# Shaping a minibinder against a DUF7674 protein

The target is a DUF7674 domain-containing protein from Chitinophagaceae, possibly represented here by a single domain.

Target sequence: MITRYEVPVLLKATIPDLQQTCMPAKASLEIYVAMNSFTDLTRHAVEDHNMNLAKRCFTLAEKLYREGDSLVKLLIENCFVYSFSLFMPKDRHEMLIVESMIPASLYNLYVKQVSASGC

The starting design is a 74-residue minibinder: QNFLVKKIVLELFKAIKRKFGKDYPEFAPAYSQLEQMIENGASFEEIKEALEKFKKELGEEMSEYIDVLIEILD

Predicted starting complex, target first:
């Protein structure tokens, strides 16, 4: 099980681009800051067509969802996956390319969220 | 600083509400109350007390998520 306290270190070790992220003094908040930075980096990777980085980010997110503690799972589902609407292209062809990079378990969460919100 | 922590707690509560709110509609009025308390300048202790009261209505799984929020306010 990957704990909320291991996630900031794990993200920085796996995704070197995140090593610049500043952490708050309060340790219980580190996971929130780290997750937001990770989410933002993933969005930028998709927008910039950095497919290698984007796929690496999605693969790590799926691992965190599968193996994370209850807070880690919550943040992946409700912060990371919830952000997909910000970068999902409107063009069908481009949308299919982005969807092909997203692991099935995370994509299923996204689809459920879109259906439930009535958006 | 204290306001930022309260805003983070509110955003995390919103995430919990997105996860469980369909099956437990009590999350919606609890979120609205928490939001109003924070906007009105409620202290960490007042917010923790409200979260403890709400937790009593919940099962074990959902209570664990609320405990995380209380820990952030400690």
């Amino acid at each position: 099980m990957i704990t909320r306290y291991e996630v900031p270190v794990l993200l920085k070790a796996t995704i070197p681009d995140l090593q610049q992220t500043c952490m708050p003094a309060k340790a219980s908040l580190e996971i929130y800051v780290a997750m937001n930075s990770f989410t933002d980096l993933t969005r930028h990777a998709v927008e910039d067509h950095n497919m290698n980085l984007a796929k690496r980010c999605f693969t790590l997110a799926e691992k965190l969802y599968r193996e994370g503690d209850s807070l880690v799972k919550l943040l992946i589902e409700n912060c990371f996956v919830y952000s997909f609407s910000l970068f999902m292209p409107k063009d069908r062809h481009e949308m299919l390319i982005v969807e092909s990079m997203i692991p099935a378990s995370l994509y299923n969460l996204y689809v459920k969220q879109v259906s439930a919100s009535g958006c | 600083q204290n306001f930022l922590v309260k805003k983070i707690v509110l955003e995390l509560f919103k995430a919990i509400k997105r996860k469980f709110g369909k099956d437990y509609p009590e999350f919606a009025p609890a979120y609205s109350q928490l939001e109003q308390m924070i906007e009105n300048g409620a202290s960490f202790e007042e917010i923790k007390e409200a979260l403890e009261k709400f937790k009593k209505e919940l099962g074990e799984e959902m209570s664990e998520y609320i405990d995380v929020l209380i820990e952030i306010l400690d």

The site is mostly helical. Binder helices 1 and 4 meet the target's hydrophobic L29, Y32, L71 and L74, along with polar neighbours such as K26, E77 and N78. All structures and binding outcomes here are computed predictions, not measurements.

## 1. K19→Q

Binder K19, in helix 1, forms a salt bridge with target E77. Is K19→Q favourable or unfavourable for binding?

Result: Strongly favourable in the prediction, and carried forward. Q19 gives up the salt bridge, lies against target L74 and hydrogen-bonds to N78. Binder F20 also reaches L74 and binder I72 meets target S28 and L29, while binder A15 leaves N78. A neutral amide may let both helices settle better.

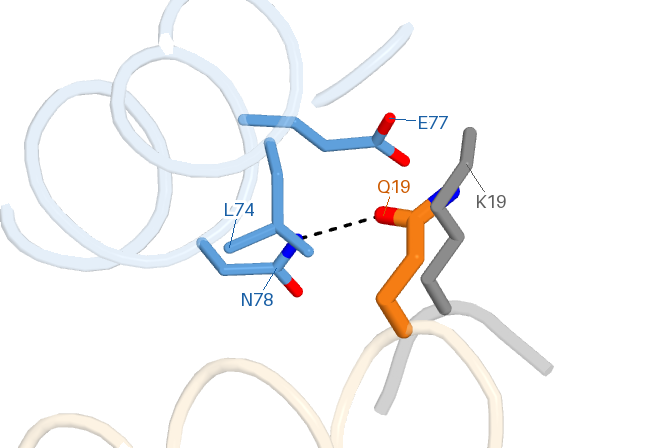
K19→Q, with the old side chain gray, the new one orange, and target L74, E77 and N78 blue. Only one of the repeated predictions is pictured each time, with dashes for its possible hydrogen bonds; the text goes by what most predictions agree on, which may be fewer bonds.

## 2. E11→G

Binder E11, in helix 1, only grazes target Y32. Does E11→G retain, exceed or fall short of the binding of the best design so far?

Result: Predicted binding exceeds it, so G11 stays. Glycine also makes little contact, but binder L12 gains packing against Y32. Removing a charged side chain perhaps eases the helix's approach to the ring.

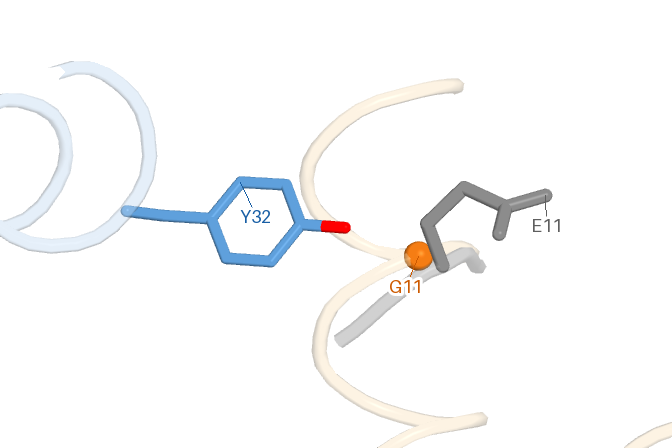
E11→G beside target Y32.

## 3. R18→N

Binder R18, in helix 1, hydrogen-bonds to the backbone of target N78 and rests against N78 and Y82. True or false: R18→N binds about as well as the best design so far?

Result: False; it is predicted to bind worse, and R18 stays. N18 loses the hydrogen bond and scarcely reaches either residue, probably because it is too short.

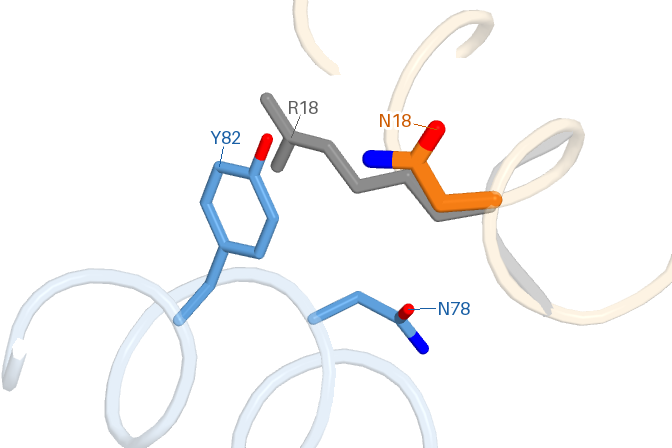
R18→N beside target N78 and Y82.

## 4. R18→H

Histidine puts a ring where binder R18 meets target N78 and Y82. Is R18→H favourable or unfavourable?

Result: Strongly unfavourable as modelled, and dropped. H18 contacts both residues but lacks the bond to the target backbone, suggesting that packing alone is insufficient.

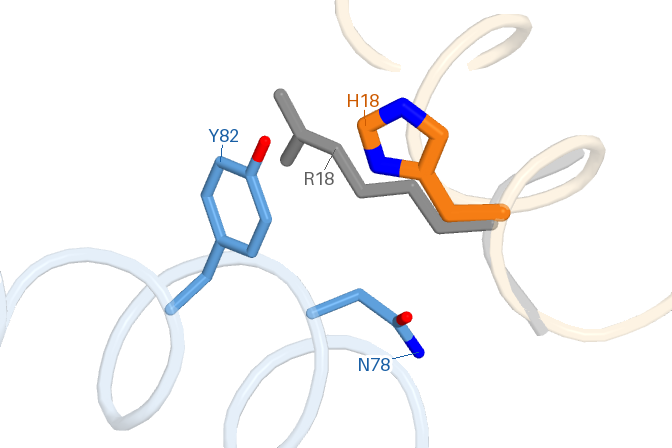
R18→H beside target N78 and Y82.

## 5. Q19→L

Binder Q19 touches target L74 and hydrogen-bonds to N78. Does Q19→L retain, exceed or fall short of the binding of the best design so far?

Result: It falls far short in the prediction, so Q19 stays. The variant cannot be placed reliably on the target, leaving its contacts unknown. Leucine's side chain cannot hydrogen-bond to N78, which may be the cause.

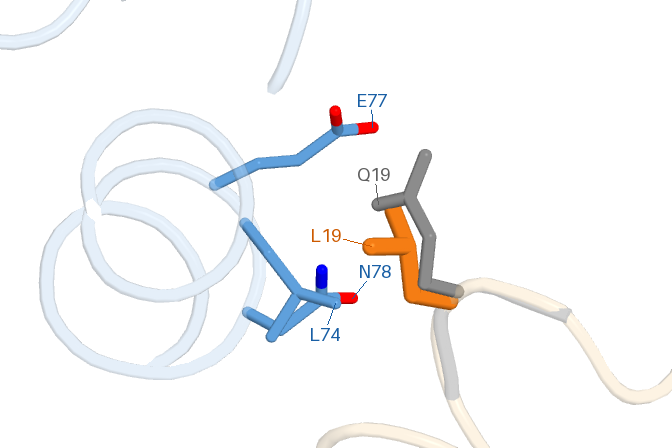
Q19→L overlaid on the earlier design's pose, with target L74, E77 and N78.

## 6. E71→M

Binder E71, in helix 4, lies against target S28. True or false: E71→M leaves binding about the same?

Result: False; computed binding is far worse, and the mutation is dropped. The binder adopts a different pose, with M71 against target P24, L29, Y32 and V33. A hydrophobic side chain here may encourage a poorer arrangement on that patch.

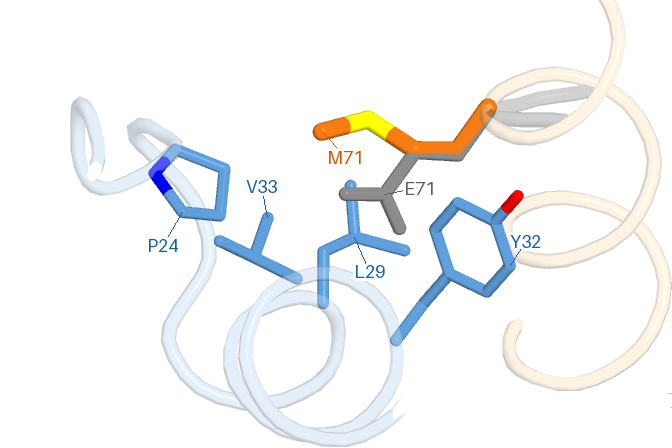
E71→M with the old binder overlaid on the new pose, beside target P24, L29, Y32 and V33.

## 7. R18→K

Lysine keeps the positive charge of binder R18, which contacts target N78 and Y82. Is R18→K favourable or unfavourable?

Result: Strongly unfavourable in the prediction, and discarded. No dependable pose emerges. Charge alone seems unable to replace arginine's flat, hydrogen-bonding guanidinium group.

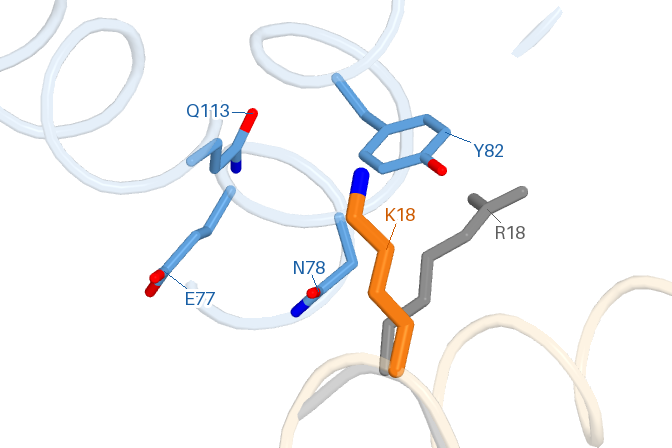
R18→K overlaid on the earlier design's pose, with target E77, N78, Y82 and Q113.

## 8. I72→L

Binder I72, in helix 4, sits against target S28 and L29, and its backbone hydrogen-bonds to K26. Does I72→L retain, exceed or fall short of the binding of the best design so far?

Result: Modelled binding falls far short, so I72 stays. L72 makes the same contacts, so they do not explain the loss. Isoleucine's branching may simply fit better.

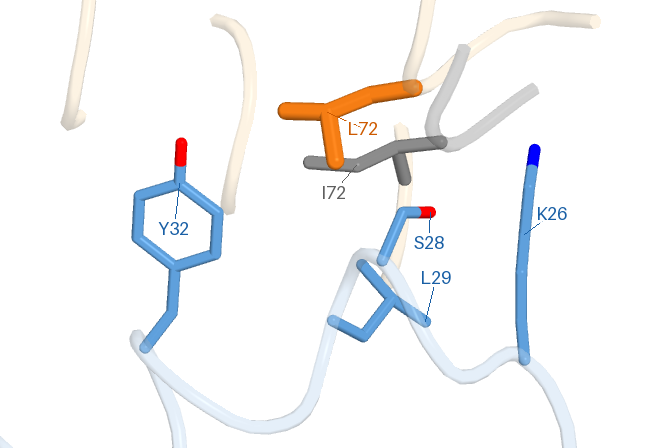
I72→L beside target K26, S28, L29 and Y32.

## 9. R18→I

Isoleucine offers a hydrophobic surface where binder R18 meets target N78 and Y82. True or false: R18→I binds about as well as the best design so far?

Result: False; it is predicted to bind far worse, and R18 stays. Like histidine, isoleucine touches both residues without bonding to the N78 backbone, again suggesting that this bond matters.

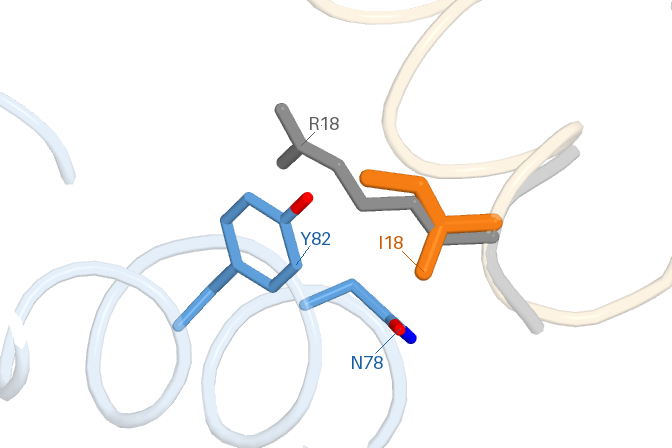
R18→I beside target N78 and Y82.

## 10. V68→H

Binder V68, in helix 4, contacts target L71. Is V68→H favourable or unfavourable?

Result: Favourable as computed, and carried forward. H68 keeps L71, reaches target R4 and S28, and hydrogen-bonds to the S28 backbone. Binder L12 gains contact with target L75, and binder E71 bonds to target Y5. Histidine likely suits this boundary between hydrophobic and polar surface.

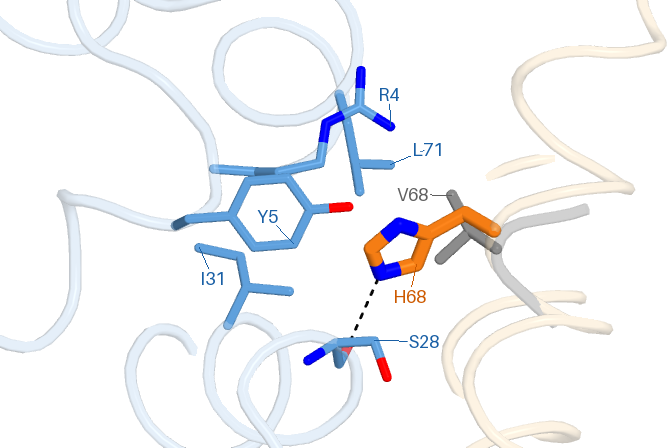
V68→H beside target R4, Y5, S28, I31 and L71.

## 11. E71→D

Binder E71 now hydrogen-bonds to target Y5, touches S28 and bonds through its backbone to K26. Does E71→D retain, exceed or fall short of the binding of the best design so far?

Result: Predicted binding exceeds it, and D71 is kept. The K26 bond persists, while a hydrogen bond to S28 replaces the one to Y5. The shorter side chain appears to place its carboxylate well for the serine.

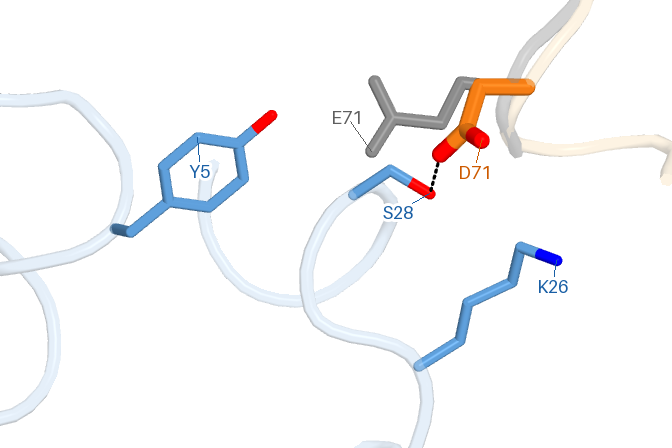
E71→D beside target Y5, K26 and S28.

## 12. H68→V

Binder H68 contacts target R4, S28 and L71, now hydrogen-bonding to R4 as well as the S28 backbone. True or false: the reversal H68→V leaves binding about the same?

Result: False; modelled binding is worse, so H68 stays. Valine keeps only L71, and binder L12 loses target L75. Histidine's reach and polarity seem useful with either acid at binder position 71.

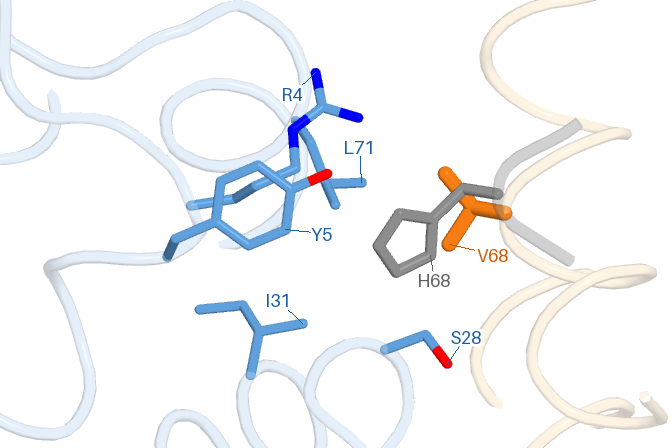
H68→V beside target R4, Y5, S28, I31 and L71.

## 13. V5→L

Binder V5, early in helix 1, rests on target L29. Is V5→L favourable or unfavourable?

Result: Strongly unfavourable in the prediction, and dropped. L5 still meets L29, and the backbone of binder Q19 gains a bond to target N78, but binder I16 and F20 both lose target L74. The extra bulk may shift the helix away from that leucine.

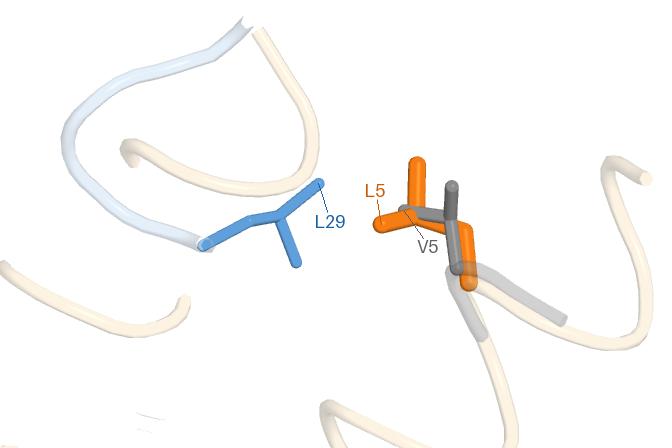
V5→L beside target L29.

## 14. I8→N

Binder I8, in helix 1, lies against target L29 and Y32. Does I8→N retain, exceed or fall short of the binding of the best design so far?

Result: Computed binding exceeds it, and N8 is kept. Both contacts survive, the backbone of binder G11 hydrogen-bonds to Y32, and binder D71 gains packing against target S28. Binder D74 loses its backbone bond to target K26. The smaller side chain may let helix 1 sit more snugly by Y32.

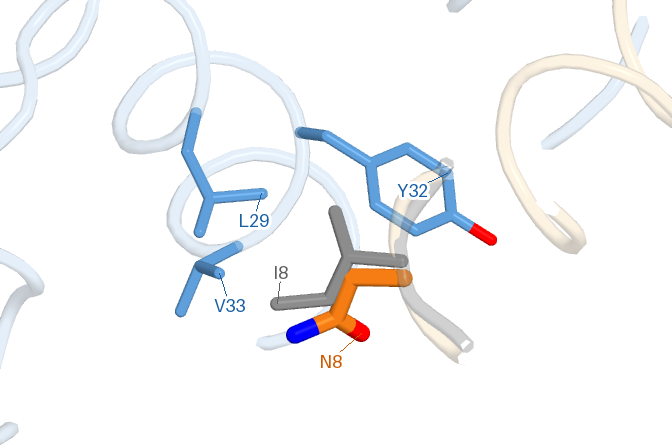
I8→N beside target L29, Y32 and V33.

## 15. D74→S

Binder D74, in the loop ending the chain, now only brushes target K26. True or false: D74→S binds about as well as the best design so far?

Result: True; predicted binding is about equal, and D74 stays. S74 restores the backbone bond to K26, which apparently contributes little at this position.

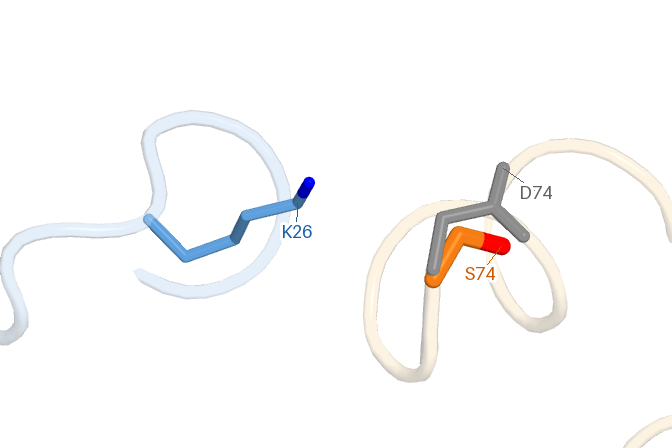
D74→S beside target K26.

## 16. Y65→M

Binder Y65, in helix 4, spans target S70, L71 and L74. Is Y65→M favourable or unfavourable?

Result: Strongly unfavourable as modelled, so Y65 stays. The variant's placement is too uncertain to assign contacts. Flexible methionine may be a poor substitute for a broad, rigid ring.

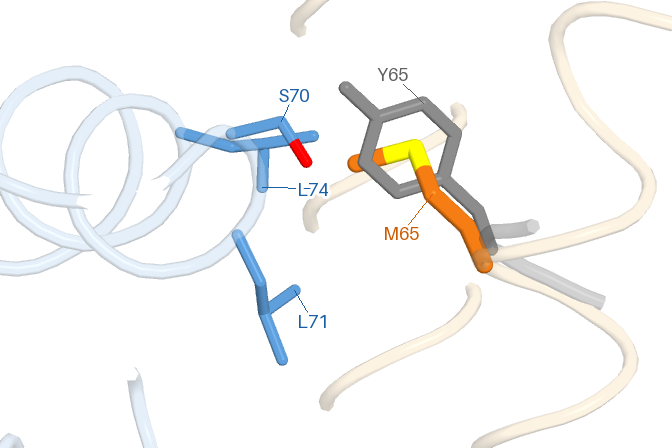
Y65→M overlaid on the earlier design's pose, with target S70, L71 and L74.

## The final design and what the target wants

The best design overall carries I8→N + E11→G + K19→Q + V68→H + E71→D. It has a confidently modelled interface and is predicted to bind far better than the start.

Final sequence: QNFLVKKNVLGLFKAIKRQFGKDYPEFAPAYSQLEQMIENGASFEEIKEALEKFKKELGEEMSEYIDHLIDILD

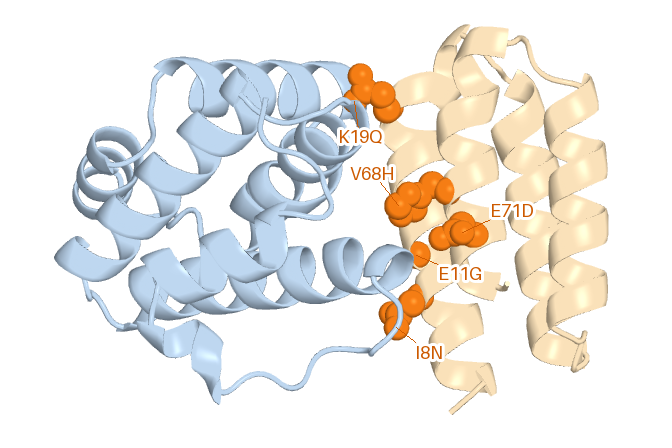
The final complex, with the target pale blue, the binder pale orange, and side chains that differ from the start as orange spheres.

On binder helix 1, the predictions favour side chains that both pack and hydrogen-bond at target N78: arginine at 18 and glutamine at 19. Binder I16 and F20 cover target L74. Near target L29 and Y32, modest size is preferred, as in binder V5, N8 and G11, with L12 supplying hydrophobic contact.

On helix 4, they favour tyrosine at 65 over the target's leucines, histidine at 68 and aspartate at 71 for hydrogen bonds around target S28, and isoleucine at 72 against target L29. Position 74 tolerates serine.

The predictions argue against extra bulk at binder position 5 and against the hydrophobic replacements tried at 18, 19, 68 and 71. They also disfavour the seemingly conservative R18→K and I72→L, suggesting that this target needs the particular shape of a side chain as well as its chemical class.